The target is a DUF1659 domain-containing protein from Bacillales. Its site for this antibody Fv comprised a largely hydrophobic helix face, the strands beside it, and an arginine-bearing loop at each end of the helix.

Target sequence: MAAFNFDSASLKISYVTGVNEQGKAIVTSKTYRNVRDNVEASVVLSVVQAIASLSRYDFLLAEKTETETVDA

Starting Fv: VH: EVQLVQSGAEVKKPGSSVKVSCKASGGTFSDYIISWVRQAPGQGLEWMGVIFIAWGVTNYAQKFQGRVTITADESTSTAYMELSSLRSEDTAVYYCARYFGHFGVLSSWGQGTLVTVSS VL: NFMLTQPHSVSESPGKTVTISCTRSSGSIRSSLVQWYQQRPGSAPTTVIYEENKRPSGVPDRFSGSIDSSSNSASLTISGLKTEDEADYYCQSFDVKDQALVFGGGTKLTVL

Predicted structure:
């Protein structure tokens, strides 16, 4: 029976760290690799908010990328 | 209310590895963010790295990249720090510390584990 | 990717006021919040100031924190000094790009 199997995940966390001379946001990002399976969006957000409390930069977004394999 | 209890002091030879444990009680361990910080005799605090237990990922200080491994075991509510290829300058007290989210600070510290590296 | 510089030692008499500085080498001190830790000999550090100027429960109000943008520094101020305040003090900030904690070198406070 064919099924998707979890292989890997990553989280890219982005913050607004400034504004350029044209008024556009400057964005800084950090990618965390080897994220475990089944991390829910609410858990991502709660950890990001905990990290954000260490700085004055505004959290912009978090992006989860997941790779799955299919075996016959 | 969160307590962190670390394993006992260790004496190691140069070139070996050490693995220090940090057992947490109170709260929900999977939500913890745990940093490891060391302090050589007479010296200041030096951040080594962090584990985001909910995500299962780590971030290491550049100085320790390649020698440090931080892990967690949710079934025992225990975090671990392993430092390999030990040198005499790795002699230090190693602390685990829990980050509080709304607090933005390392608010709960383990008691420290002295690791002595000598021939 | 910055350093936090503190004086190696400061001293002052009981009842007086001392200020311990924490200067950031690059980027703005205001980009990240500053924490202060007290460490007595043989003990783990404890928090005396978090989020630049807040006190945890149980920390006396004679401990205060401030930021000075013009000198790019944070300060811990201890008024009404007591002999029990004799300890090492560390500032700590956060490098958002590297997601790393950064500690100052520490200051030994002697109460004479």

Every statement about binding rests on a computed assessment of a modelled interface; neither structures nor outcomes were measured. Antibody residues are marked HC (heavy chain) or LC (light chain) and numbered sequentially along each chain. Unmarked residues belong to the target.

## Step 1: HC W55I + HC F103S

HC Trp55 in CDR-H2 lay against Leu11, Ile13, Tyr32, Val44, Val47 and Val48, while HC Phe103 in CDR-H3 only grazed Ser53. The pair was expected to enhance affinity greatly and became the running best.

HC Ile55 kept a backbone hydrogen bond with Arg36 but packed against only Val39 and Val47. HC Ser103 gained a backbone bond to Ser53, which may have outweighed the lost packing, although neither substitution was tested alone.

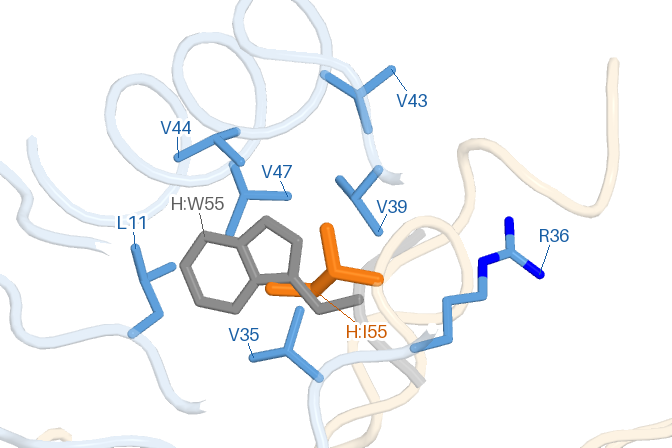
HC W55I, with the old side chain gray, the new one orange, and target residues including Val39 and Val47 blue. Only one of the repeated predictions is pictured each time, with dashes for its possible hydrogen bonds; the text counts only contacts that most of the models share.

## Step 2: HC A54D + LC K97R

The backbone of HC Ala54 bonded to Arg36, and LC Lys97 in CDR-L3 rested on Thr28. Changing both was expected to reduce affinity.

HC Asp54 added a salt bridge to Arg36 and contact with Val43, while LC Arg97 stayed on Thr28. These contacts did not explain the loss, though stripping water from a carboxylate beside the hydrophobic helix may have been costly.

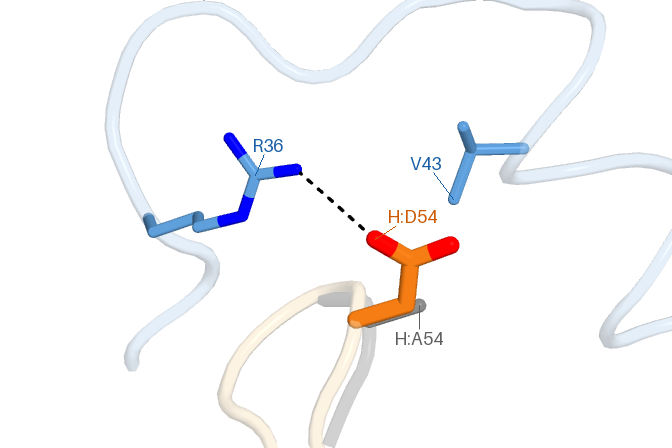
HC A54D beside target Arg36 and Val43.

## Step 3: HC A54P + HC I55W

HC Ala54 and HC Ile55 both held Arg36 through their backbones, and the isoleucine also touched Val39 and Val47. This variant, expected to enhance affinity, became the running best.

HC Pro54 traded its bond for packing against Val47, and HC Trp55 again spanned helix and strands, while LC Ser32 left Ser55. Broader hydrophobic burial probably helped, and proline may have stiffened the loop.

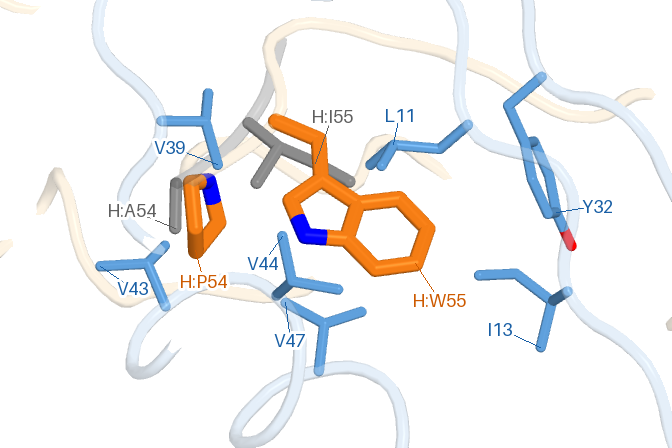
HC A54P + HC I55W among target Leu11, Ile13, Tyr32 and Val47.

## Step 4: HC G104D + LC R30E

HC Gly104 made a backbone bond to Ser53. LC Arg30 in CDR-L1 made one to Arg56, despite their like charges. The substitutions were predicted to reduce affinity.

LC Glu30 kept its bond and LC Ser32 regained Ser55, but HC Asp104 found no stable contact. Losing glycine plausibly cost more than relieving the repulsion returned.

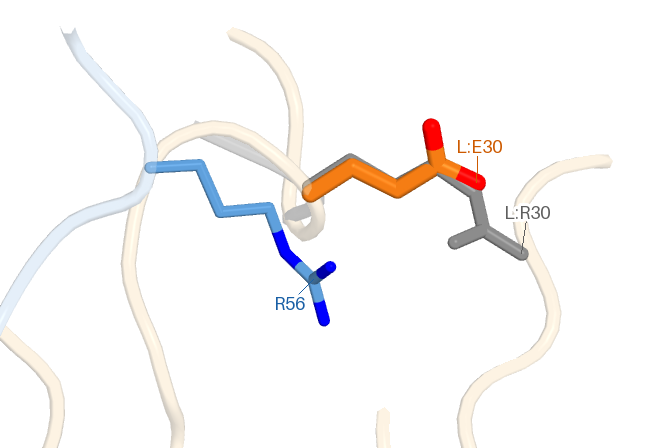
LC R30E next to target Arg56.

## Step 5: HC V57W + HC G104I

HC Val57 sat against Tyr32 and Val35, and HC Gly104 bonded to Ser53. Replacing them was expected to reduce affinity sharply.

The complex could not be modelled reliably, leaving the new contacts unknown. Either larger side chain may have crowded the interface.

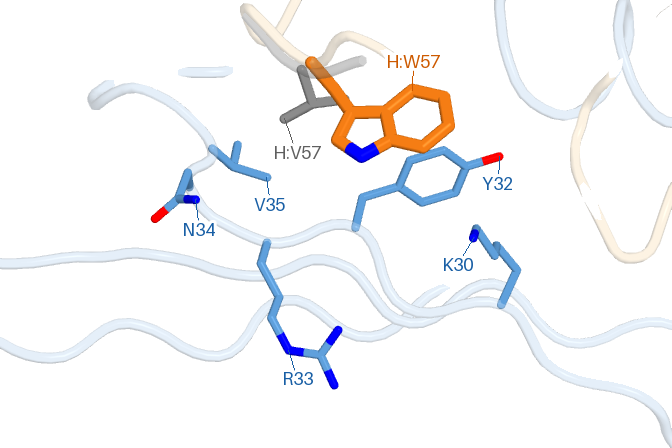
HC V57W with target Tyr32, Arg33 and Val35.

## Step 6: HC F52M + LC E51Q

HC Phe52 contacted Tyr32, Val47 and Ile51, whereas LC Glu51 in CDR-L2 scarcely reached Ser53. Together the substitutions were expected to enhance affinity, and both were carried forward.

HC Met52 kept the same three partners, LC Gln51 bonded to the Ser53 backbone, and HC Trp55 gained a bond to the Val43 backbone. Flexible methionine may have let the tryptophan settle, and glutamine, unlike charged glutamate, can donate a hydrogen bond to a carbonyl.

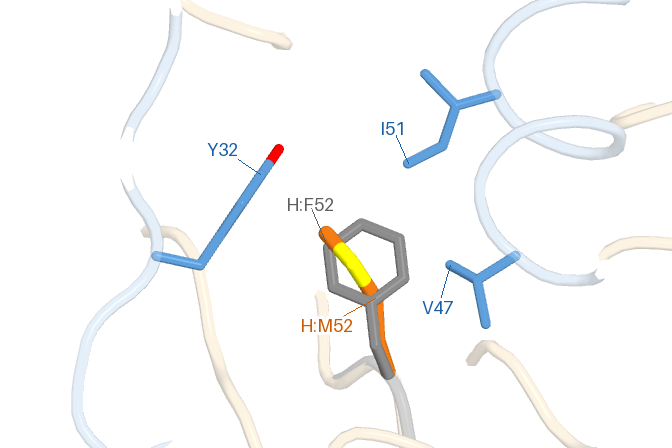
HC F52M against target Tyr32, Val47 and Ile51.

## Step 7: HC W55L + HC V57H

HC Trp55 filled the space between helix and strands, with HC Val57 nearby on Tyr32 and Val35. A large reduction in affinity was expected.

HC Leu55 packed against only Leu11 and Val47. HC His57 touched Tyr32 and bonded to the Arg33 backbone, but HC Met52 lost Val47, and HC Asn59 lost Lys30 and Tyr32. The disturbance apparently spread along CDR-H2.

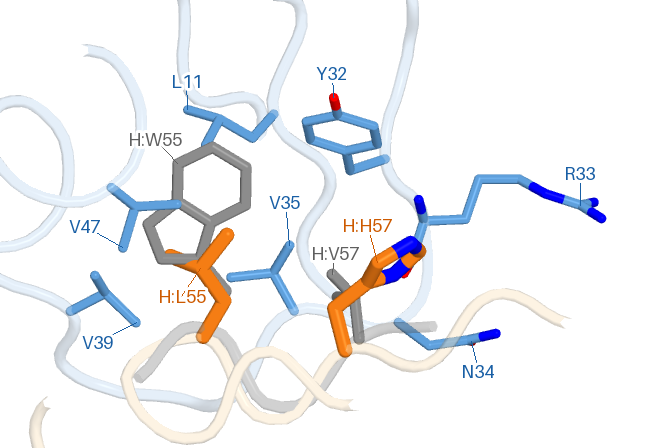
HC W55L + HC V57H near target Leu11, Tyr32, Arg33 and Val47.

## Step 8: HC W55E + HC G104W

HC Trp55 lay among hydrophobic side chains, and HC Gly104 met Ser53 through its backbone. This combination was expected to reduce affinity severely.

No trustworthy binding arrangement emerged. A charge in the hydrophobic patch, bulk in place of glycine, or both could have been responsible.

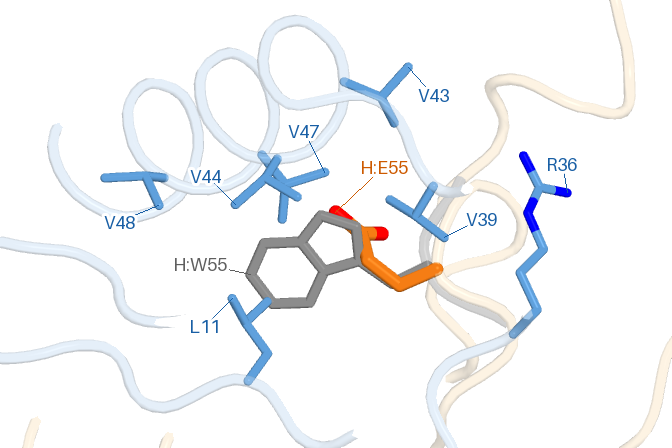
HC W55E with target Leu11, Val44, Val47 and Val48.

## Step 9: HC W55L + LC E52S

Besides its packing, HC Trp55 bonded to the Val43 backbone, while LC Glu52 formed a salt bridge with Arg56. The prediction was for reduced affinity.

HC Leu55 kept the Arg36 bond but packed against just Val44 and Val47. LC Ser52 hardly reached Arg56, and LC Gln51 lost its Ser53 bond, so both ends of the interface probably suffered.

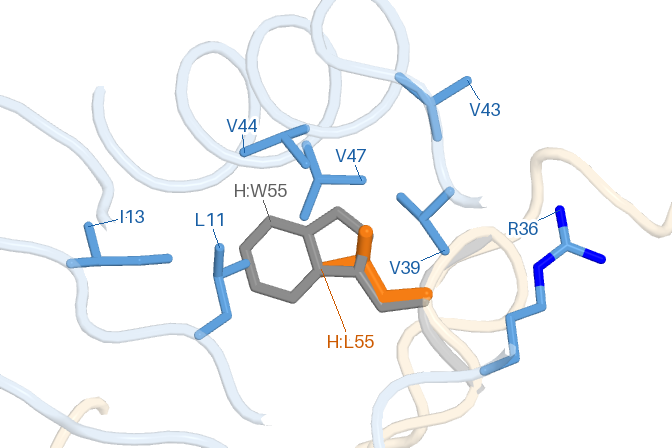
HC W55L facing target Arg36, Val44 and Val47.

## Step 10: LC E52A + LC Q99V

LC Glu52 paired with Arg56, and LC Gln99 in CDR-L3 lay against Lys30 and Tyr32, hydrogen-bonding to the latter. Making both nonpolar was expected to reduce affinity.

LC Ala52 only brushed Arg56, and LC Val99 touched Tyr32 and Ile51. HC Tyr99 gained contact with Leu54, but other heavy-chain packing loosened. The new hydrophobic contacts seemingly could not replace the polar ones.

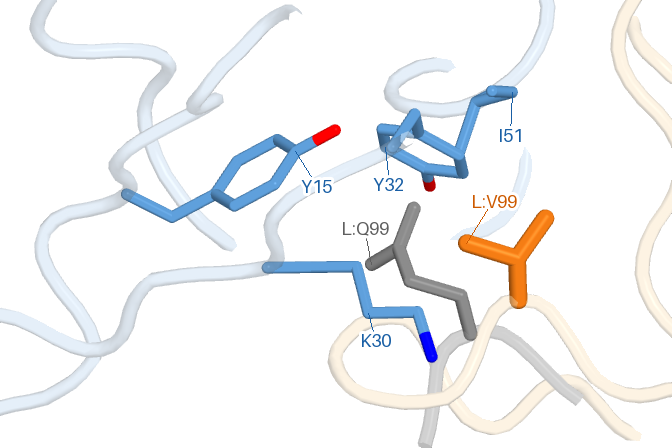
LC Q99V near target Lys30, Tyr32 and Ile51.

## Step 11: LC L33K + LC E52K

LC Leu33 leaned on Leu54 and on Arg56, the salt-bridge partner of LC Glu52. With two lysines there, expected affinity was reduced.

LC Lys33 held Leu54 but lost Arg56, and LC Lys52 placed a positive charge near that arginine. Attraction had likely become repulsion.

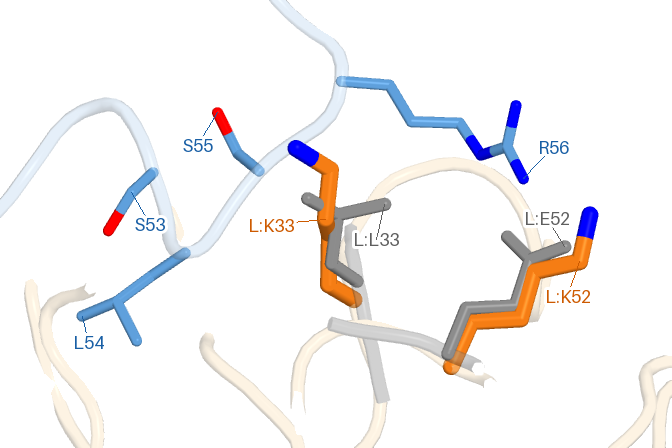
LC L33K + LC E52K beside target Leu54 and Arg56.

## Step 12: HC S103I + LC R30G

HC Ser103 and LC Arg30 made backbone bonds to Ser53 and Arg56, respectively. Affinity was expected to stay about the same, and the running best was retained.

LC Gly30 kept its bond, which needed no side chain. HC Ile103 merely skimmed Ala50 and Ser53, but new backbone bonds from HC His102 and HC Gly104 to Ala50 may have compensated.

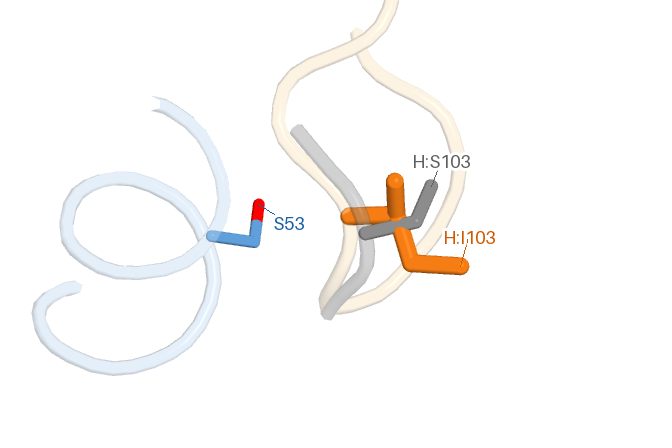
HC S103I next to target Ser53.

## Step 13: LC L33Q + LC V96L

LC Leu33 touched Leu54 and Arg56, while LC Val96 sat against Tyr15 and Tyr57. These substitutions were expected to reduce affinity.

LC Leu96 kept both tyrosines, but LC Gln33 left Arg56 and bonded to the Ser53 backbone. LC Arg30 and HC Ser103 lost their bonds, although CDR-H3 gained others to Ala50. A looser hold on Arg56 was one plausible cause.

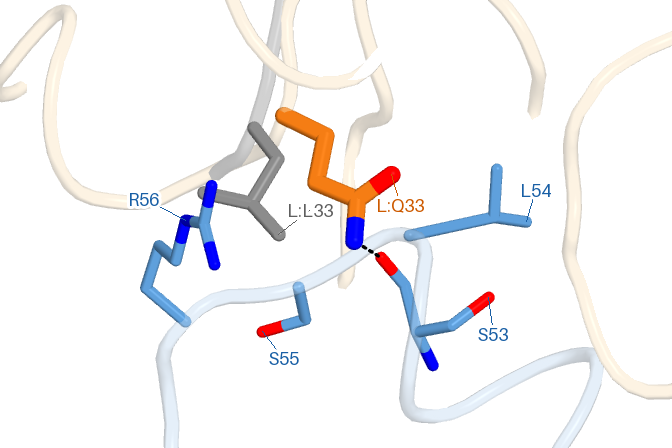
LC L33Q alongside target Ser53, Leu54 and Arg56.

## Step 14: HC I33F + LC F94I

HC Ile33 in CDR-H1 touched Val47, and LC Phe94 covered Ile51 and Leu54. Exchanging their side chains was predicted to reduce affinity greatly.

HC Phe33 reached Val47 and Ile51, while LC Ile94 kept only Leu54. HC Met52 lost Val47 and HC Trp55 its Val43 bond, suggesting that relocating the aromatic ring upset the fit around the helix.

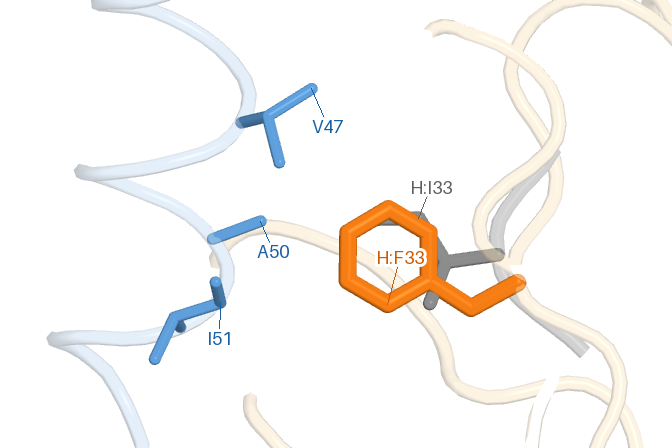
HC I33F by target Val47, Ala50 and Ile51.

## Step 15: HC I53V + LC R30K

The backbone of HC Ile53 bonded to Arg36, and that of LC Arg30 to Arg56. Predicted affinity was essentially unchanged, so the running best stood.

HC Val53 made only glancing contact with Arg36, LC Lys30 preserved its bond, and HC Tyr99 gained Leu54. These small shifts may have cancelled out.

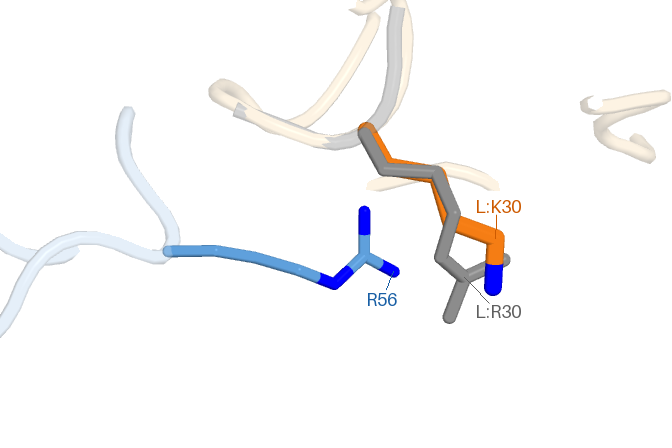
LC R30K near target Arg56.

## Step 16: HC P54A + HC W55L

HC Pro54 rested on Val47, and HC Trp55 reached across to Leu11, Ile13 and Tyr32. Shrinking both was expected to reduce affinity.

HC Ala54 made only faint contacts, and HC Leu55 packed against Val44 and Val47 without reaching the strands. Packing around Ile51 rearranged, and LC Gln51 lost its bond. The hydrophobic patch was probably underfilled.

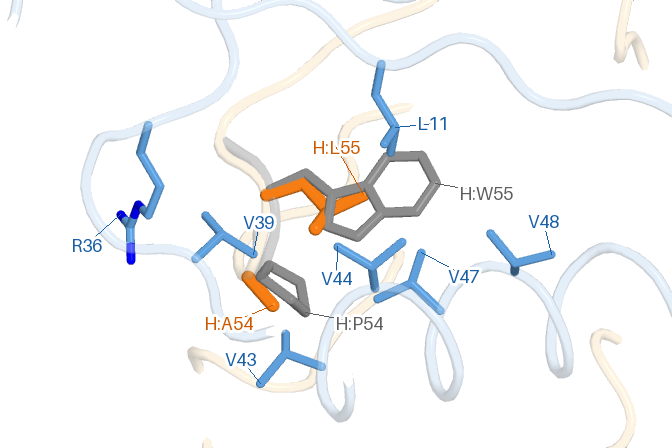
HC P54A + HC W55L among target Leu11, Val44 and Val47.

## Step 17: HC I33V + LC L33I

HC Ile33 contacted Val47, while LC Leu33 lay on Leu54 and Arg56. Reduced affinity was expected from this conservative pair.

HC Val33 nearly lost Val47. LC Ile33 kept its partners, but LC Arg30 and LC Gln51 lost their hydrogen bonds. The shorter valine may have left a gap, and isoleucine's branching near the backbone may have nudged its neighbours.

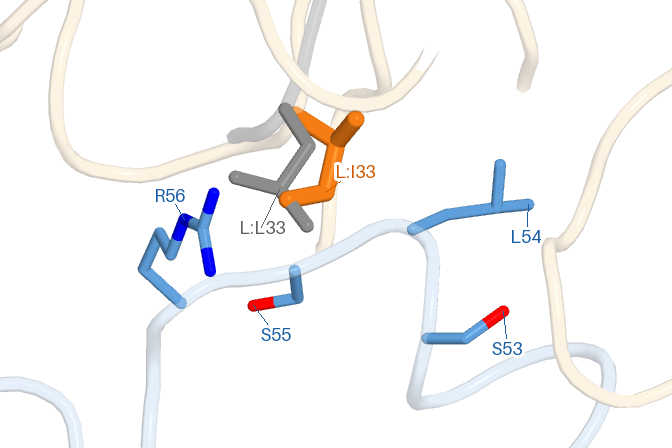
LC L33I with target Ser53, Leu54 and Arg56.

## What the target favors

The best design overall came from step 6, with predicted affinity far above that of the start. It carried HC F52M + HC A54P + HC F103S + LC E51Q.

Final Fv: VH: EVQLVQSGAEVKKPGSSVKVSCKASGGTFSDYIISWVRQAPGQGLEWMGVIMIPWGVTNYAQKFQGRVTITADESTSTAYMELSSLRSEDTAVYYCARYFGHSGVLSSWGQGTLVTVSS VL: NFMLTQPHSVSESPGKTVTISCTRSSGSIRSSLVQWYQQRPGSAPTTVIYQENKRPSGVPDRFSGSIDSSSNSASLTISGLKTEDEADYYCQSFDVKDQALVFGGGTKLTVL

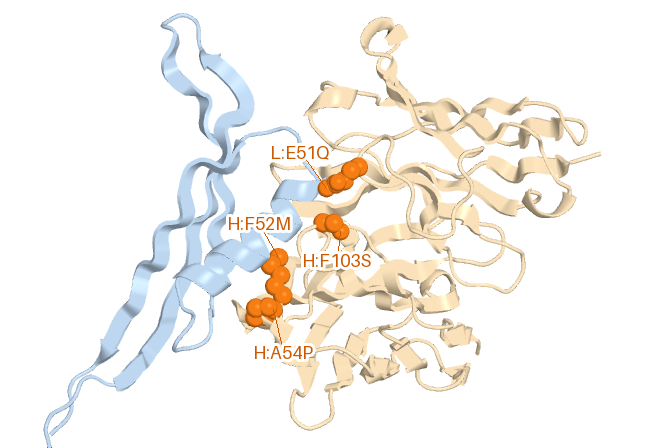
The final complex, with the target pale blue, the binder pale orange, and side chains that differ from the start as orange spheres.

Because substitutions came in pairs, preferences at single positions remained inferences. The predictions favored close hydrophobic cover of the helix: HC Trp55 reaching across to the strands, HC Met52, HC Pro54 and HC Ile33 around Val47, and aromatic LC Phe94 over Ile51 and Leu54.

Around that core, they favored acidic LC Glu52 and hydrophobic LC Leu33 at Arg56, and hydrogen-bonding amides at LC Gln51 and LC Gln99. Small residues suited HC Val57 and HC Gly104. LC position 30, which bonded through its backbone, appeared tolerant, and HC position 103 accepted serine or isoleucine.

The predictions generally argued against shrinking HC Trp55, placing charge in or beside the hydrophobic patch, enlarging HC Gly104, moving the aromatic ring from LC position 94, or giving up the Arg56 salt bridge.